The target is a HIRAN domain-containing protein from Fibrobacter, or possibly a single domain of it. Its site combines exposed phenylalanines on a short helix with a loop of polar and aromatic residues and a nearby basic stretch.

Target sequence: MTTELVNAGTAGGMLALLHGEGGLSIPVPFARSIRLLDSFVTGTFFVKGIESLAQKLREGDRLTLLREPDNRYDRYAIVVKDGAGNKLGYIPRKNNIVLANLMDAGKSIYATLTGKSSAYSSVNLSIGIFMEE

Starting design, a 63-residue minibinder with three helices: QNLDGLSDDELREMARRLIRRLLRKMTGVEASSDEIEDGLYGLMVYEDGDPKAAVRFLQRMLQ

Predicted structure:
């Protein structure tokens, strides 16, 4: 007989869950993220429709990092995509070797949007890069 | 068309000049060498290492 949310009442249980201090609520799965570095998305200007894609992004949004080992210019290339899978650009070359090696070793690495600005039909996307444990 | 006789080095140098123009248009100031090289990197990985495609893309963006 599971009693946590049902017995605590709907409003009380929801408030405890929302505040994150609820020892009375269902345990949240244990997940930790380690902040590796701050960076930005390069090549955004070359993405067709980037202004429209960026308009849908909000600070804190999770961005997907994917390896492109077949990229003919850089075998360490890492593409940045939004939640719908649209390409936003790439991780700068100076940041990518260590990240690529971690990803190729099976580590889960993602980015979050930390800032955006726009000018001249383009956008600047600042990101934080994290590793999940 | 005018790109068919150019080497990869010539095409990359043309791309750098076009990127400089584009960054000046975007920001209103002259781009640093680092900014130009970062822009070149972003474009070249986007174009899968094809410098002719990169130059054509930049030409379209600048008209």

The structures and effects on binding below came from computational prediction, so treat them as plausible guesses rather than measurements. Each mutant was made from the current lead, meaning the best design up to that point, and every change was in the binder.

## Mutant 1: L22->F

L22, in the binder's first helix, rested against target F45. With phenylalanine there, predicted affinity was essentially unchanged, and the starting design remained the current lead. The new ring met the same F45, apparently offering nothing that leucine did not already supply.

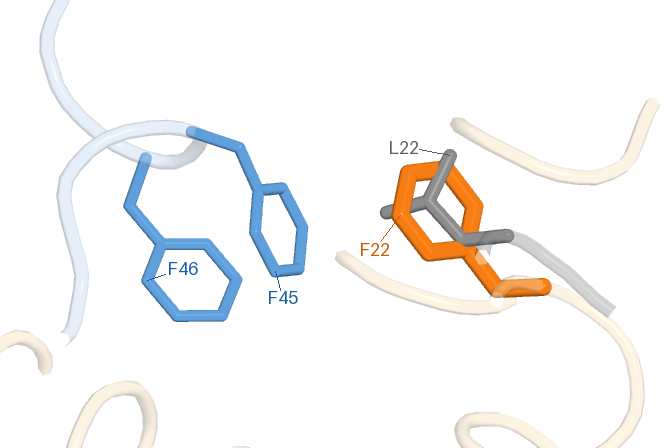
L22->F beside target F45 and F46, with the old side chain in gray, the new one in orange and target residues in blue. These views use one predicted model apiece and draw its polar contacts as dashes; the description keeps to bonds found in a majority of the models.

## Mutant 2: G39->E

G39, in helix 2, only grazed target F46. Glutamate gave higher predicted affinity and was carried forward. It made light contact with target T42, G43, F45 and F46, while binder M26 picked up target S122 and binder Y41 lost its packing against T42. The side chain may have begun to fill an empty space, and replacing glycine may also have steadied the helix.

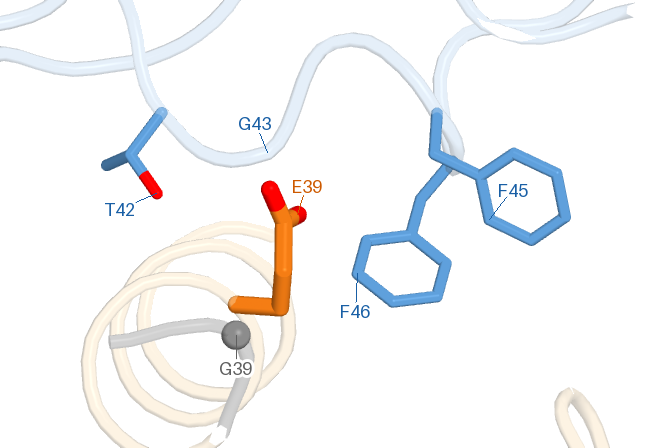
G39->E with target T42, G43, F45 and F46.

## Mutant 3: Y41->R/D48->M

Y41, in helix 2, lay against target Y73, D74, P92 and R93 and hydrogen bonded to D74 and N96. Binder D48, in the following loop, held target R72 through packing, a salt bridge and a hydrogen bond to its backbone. Predicted affinity was far lower for this pair. The binder could no longer be placed reliably, presumably because polar anchors had been removed, though either change could have been responsible.

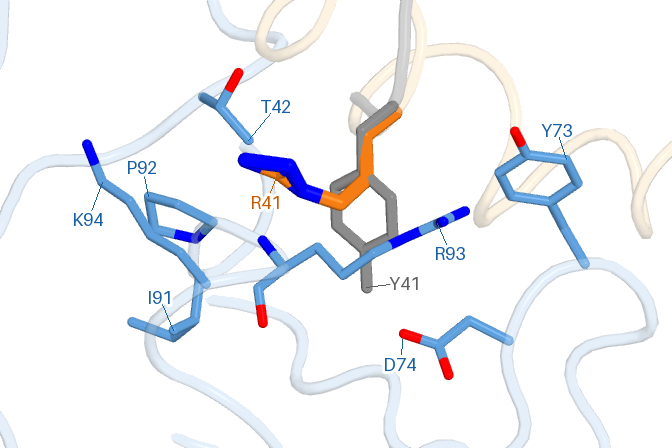
Y41->R, overlaid on the earlier design's pose, near target Y73, D74, P92 and R93.

## Mutant 4: F57->A

F57, in helix 3, leaned on target F46. Trimming it to alanine raised predicted affinity, making this the current lead. A57 had no consistent contact with the target at this stage, so the contacts do not explain the gain. Perhaps the large ring had crowded the binder's approach to F46.

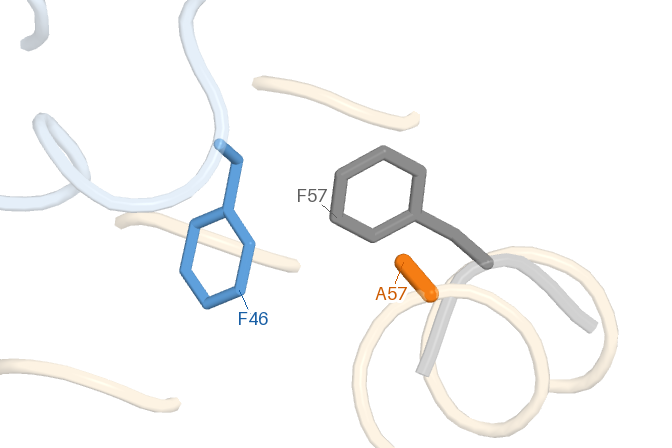
F57->A next to target F46.

## Mutant 5: M44->L

M44, in helix 2, sat against target Y73. The leucine version had much lower predicted affinity and was dropped. L44 still touched Y73, leaving no obvious explanation in the contacts. One possibility is that flexible, unbranched methionine fitted the ring in a way that leucine could not.

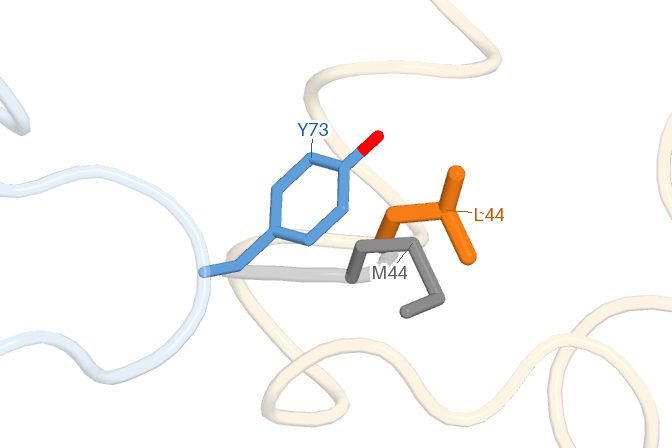
M44->L next to target Y73.

## Mutant 6: Y41->H

Binder Y41 spanned target Y73, D74, P92 and R93, with hydrogen bonds to D74 and N96. Predicted affinity came out lower with histidine. H41 kept Y73, R93 and the bond to D74 but lost P92 and N96, and binder D38 lost its backbone hydrogen bond to target T42. The smaller ring seems to have done only part of tyrosine's job.

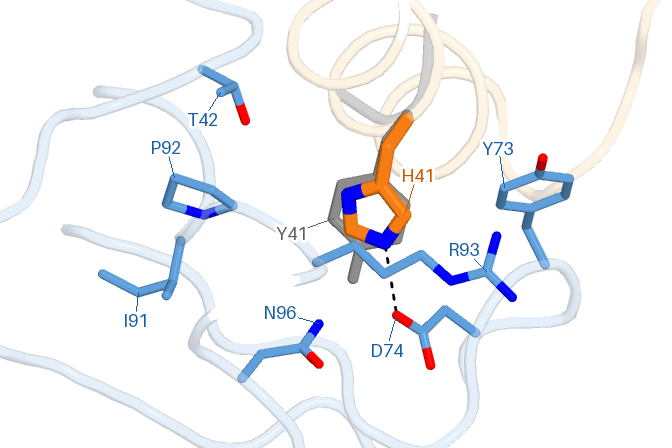
Y41->H among target Y73, D74, P92, R93 and N96.

## Mutant 7: D38->Q/V45->I

Both positions lie in helix 2. D38 touched target F40, formed a salt bridge with K94 and made a backbone hydrogen bond to T42. Binder V45 nestled among target N71, Y73 and Y90, with a backbone hydrogen bond to N71. Together the changes left predicted affinity far lower.

Q38 still touched F40 and bonded to T42 but lacked the salt bridge. I45 kept the N71 bond and Y90 while its other packing shifted to target D74 and A77, and binder Y46 lost a hydrogen bond to the backbone of target F46. Lost charge, added bulk or both could account for the result.

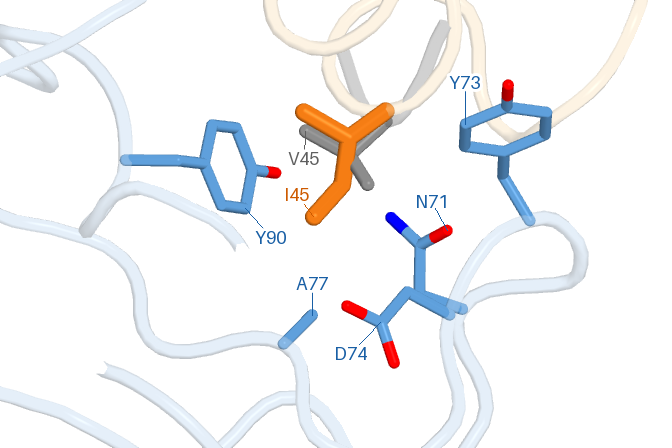
V45->I with target N71, Y73, D74, A77 and Y90.

## Mutant 8: Y41->E

This change replaced the binder tyrosine lying across target Y73, D74, P92 and R93 with an acid. Predicted affinity fell steeply, and no dependable bound arrangement emerged. Glutamate lacks the ring's packing surface and would probably bring negative charge close to target D74.

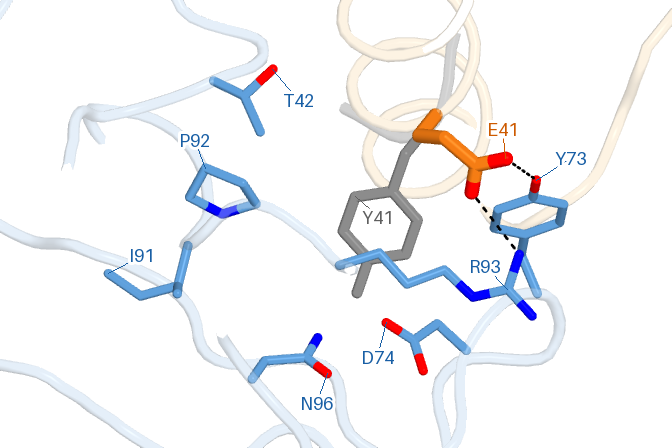
Y41->E with target Y73, D74, P92, R93 and N96.

## Mutant 9: D38->Q/L43->W

Binder D38 paired with target K94, while L43, also in helix 2, contacted target F46. The double mutant had far lower predicted affinity. Its position on the target was too uncertain to read contacts from. Glutamine cannot form the salt bridge and tryptophan may have been too large beside F46, but their effects could not be separated.

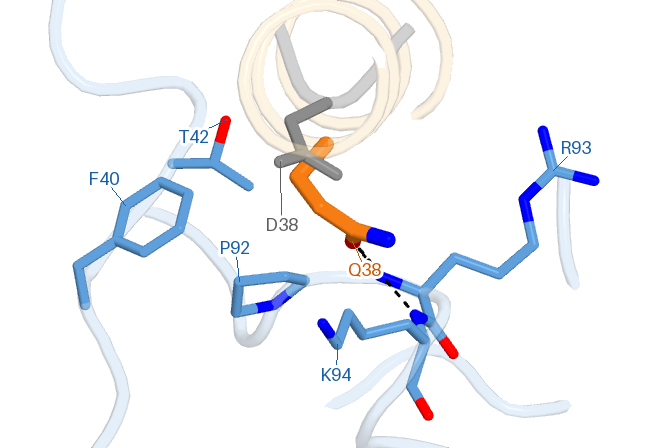
D38->Q near target F40, T42 and K94.

## Mutant 10: D38->N/D48->L

These two binder aspartates formed salt bridges with target K94 and R72, respectively. Replacing both sent predicted affinity much lower, with no trustworthy placement of the binder. Removing two acids that faced basic residues may have been costly, and leucine also has no side-chain group for hydrogen bonding to the R72 backbone.

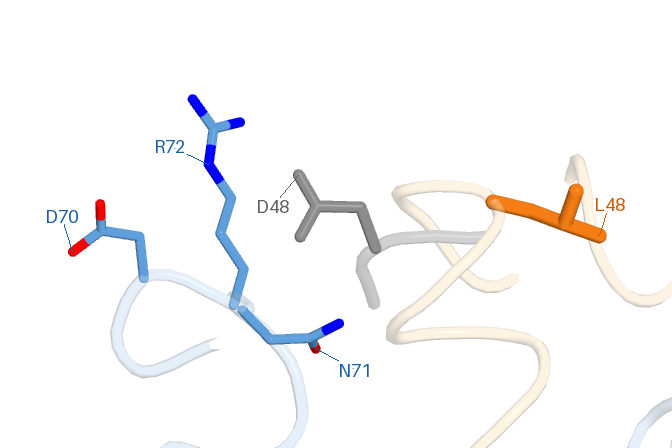
D48->L, overlaid on the earlier design's pose, beside target D70, N71 and R72.

## Mutant 11: M44->R/Y46->F

Binder M44 touched target Y73. Y46, in helix 2, contacted target F46, V47, K87 and Y90 and hydrogen bonded to the F46 backbone. Predicted affinity was far lower than for the current lead. Both new residues kept their packing partners, but the hydrogen bond disappeared along with the tyrosine hydroxyl. That loss may have mattered, although mutant 5 showed that changing position 44 alone could be very costly.

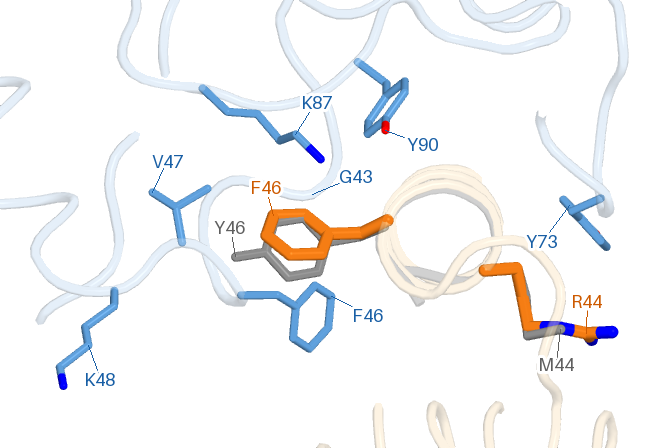
M44->R/Y46->F with target F46, V47, Y73, K87 and Y90.

## Mutant 12: D38->I/L43->W

Here isoleucine replaced the aspartate contacting target F40, T42 and K94, and tryptophan replaced the leucine on target F46. The result was a large drop in predicted affinity. As in mutant 9, the binder found no convincing pose, so a hydrophobic residue at 38 did not rescue the combination with tryptophan.

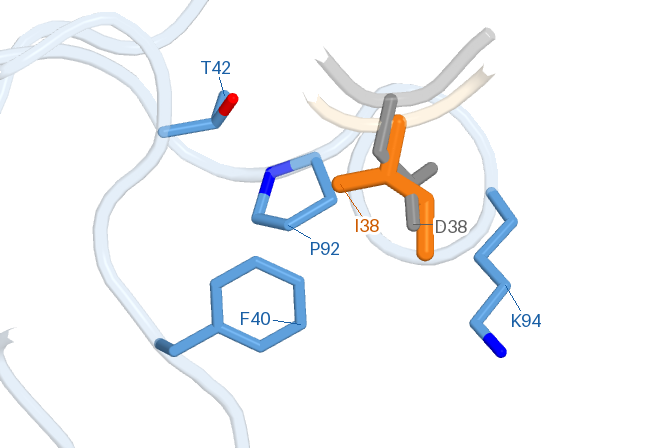
D38->I near target F40, T42, P92 and K94.

## Mutant 13: D38->Q/E39->L

In the current lead, D38 bridged to target K94, and its neighbor E39 hydrogen bonded to target T42 and touched F45. This mutant's predicted affinity was lower. Q38 retained target F40 and the backbone bond to T42 without the salt bridge, while L39 merely rested on target F46. Binder L23 also lost target F45, and binder D48 lost its salt bridge to R72. The acidic pair probably suited this polar patch better, though neither change was tested alone.

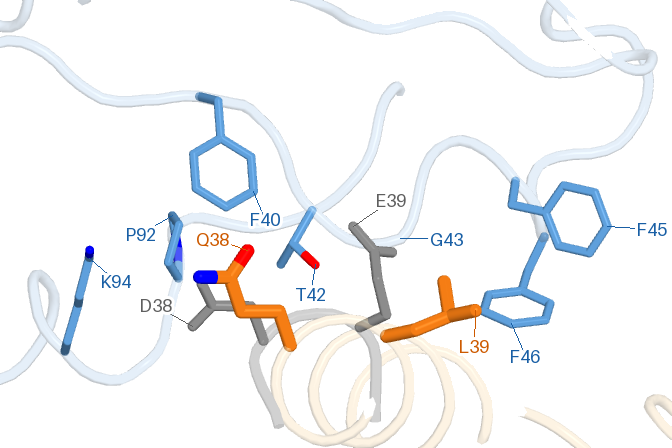
D38->Q/E39->L with target F40, T42, F45, F46 and K94.

## Mutant 14: L43->F/Y46->I

Binder L43 and Y46 both met target F46, with Y46 also bonding to its backbone and reaching V47, K87 and Y90. Much lower predicted affinity followed. F43 contacted target F45 and F46, whereas I46 touched target G43, F46 and Y90, giving up V47, K87 and the hydrogen bond. Binder L23 and E39 both lost their packing on F45. Extra bulk at 43 and shorter reach at 46 may have unsettled the helix's fit.

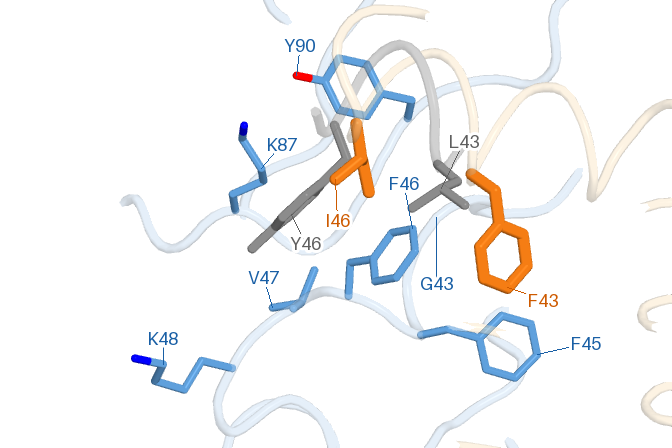
L43->F/Y46->I among target G43, F45, F46, V47, K87 and Y90.

## Mutant 15: L23->M/L43->G

L23, in helix 1, lay against target F45, and binder L43 against target F46. Predicted affinity was higher, and both changes entered the current lead. M23 kept the F45 contact, while the new glycine only brushed the target. Binder E39 now packed against target G43 and gained hydrogen bonds to the backbone of T44 and F45, although binder D38 lost its T42 bond and binder M61 its F46 contact.

Removing the side chain at 43 may have let E39 settle against the start of the target's short helix, where backbone amides suit a carboxylate. A contribution from M23 cannot be excluded.

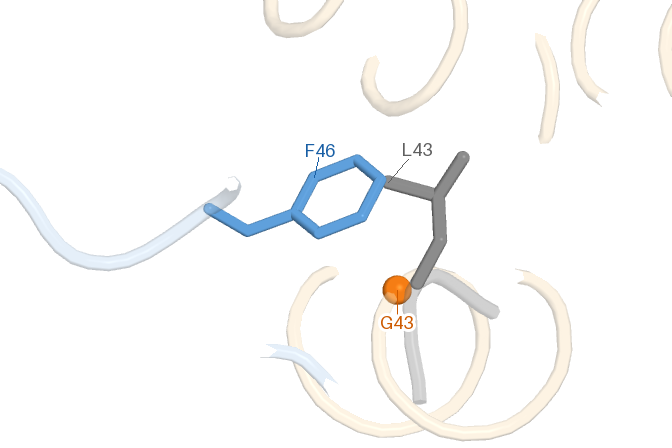
L43->G next to target F46.

## Mutant 16: D48->N

Binder D48 engaged target R72 through packing, a salt bridge and a hydrogen bond to its backbone. Asparagine left predicted affinity about the same and was not adopted. N48 preserved everything but the salt bridge, suggesting that charge was dispensable here while the other contacts remained.

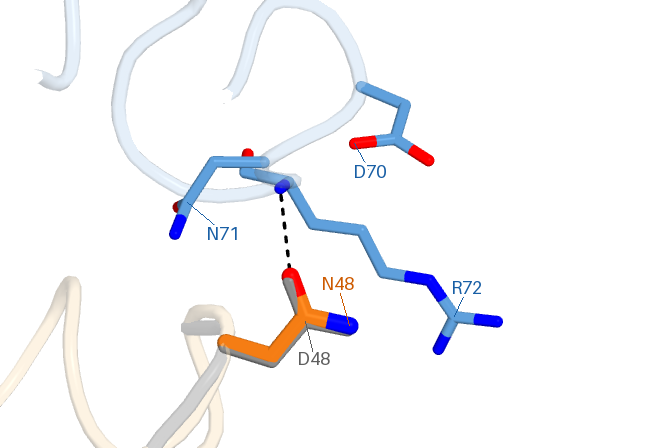
D48->N beside target D70, N71 and R72.

## Mutant 17: L40->F/D48->E

L40, in helix 2, had no regular partner on the target, while binder D48 held target R72. The pair produced higher predicted affinity and became the current lead. The binder's new F40 only skimmed target Y73. E48 kept the bond to the R72 backbone and packed against both N71 and R72, though it lost the salt bridge and approached the like-charged target E68. Binder I19 also gained target F45. Glutamate's longer reach or altered packing around the new ring may have helped, but neither was isolated.

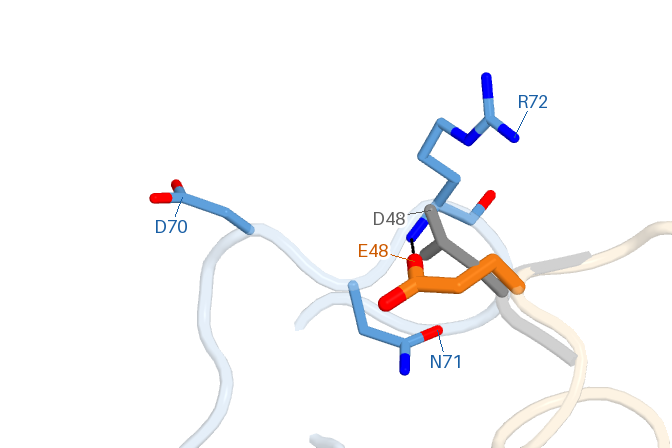
D48->E beside target D70, N71 and R72.

## Mutant 18: L58->V

L58, in helix 3, covered both target F45 and F46. Shortening it to valine lowered predicted affinity, so leucine stayed. V58 reached only F46, binder I19 switched from F45 to F46, and binder A54 and K25 lost target F46 and Y120, respectively. Leucine's length probably helped maintain the fit around the two rings.

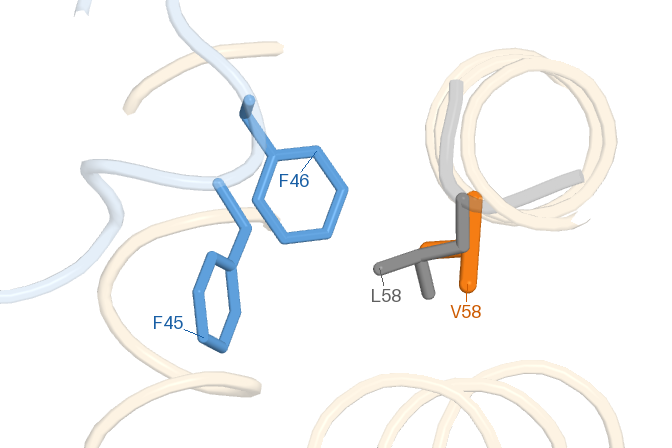
L58->V with target F45 and F46.

## What the predictions favor

The best design overall was mutant 17, carrying L23->M/G39->E/L40->F/L43->G/D48->E/F57->A. Its predicted affinity was far higher than that of the starting design, and its interface was modelled with confidence.

Final sequence: QNLDGLSDDELREMARRLIRRLMRKMTGVEASSDEIEDEFYGGMVYEEGDPKAAVRALQRMLQ

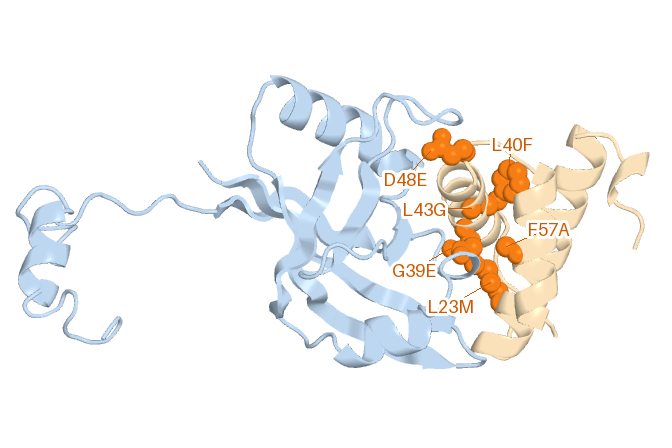
The final complex, with the target in pale blue, the binder in pale orange and side chains that differ from the start as orange spheres.

The predictions favor a hydrophobic cradle for target F45 and F46, built from binder I19, L22, M23, M26, A54, A57, L58 and M61. Fit appears to matter more than bulk: alanine was preferred to phenylalanine at 57, but leucine to valine at 58.

Helix 2 carries much of the rest. The favored pattern has tyrosine at 41 to reach target D74 and N96, aspartate at 38 facing target K94, and glutamate at 39 for the backbone of target G43, T44 and F45. It keeps methionine at 44 on target Y73, valine at 45 and tyrosine at 46 around target Y90, and glycine at 43. Loop position 48 suits a polar side chain that can bond to the backbone of target R72. The preferences at 38, 43, 45 and 46 are less certain, since they rest on paired changes.

The predictions argue against replacing binder Y41 or M44 or shortening L58 and, more tentatively, against neutralizing 38 and 39, placing a large aromatic at 43 or making 48 hydrophobic.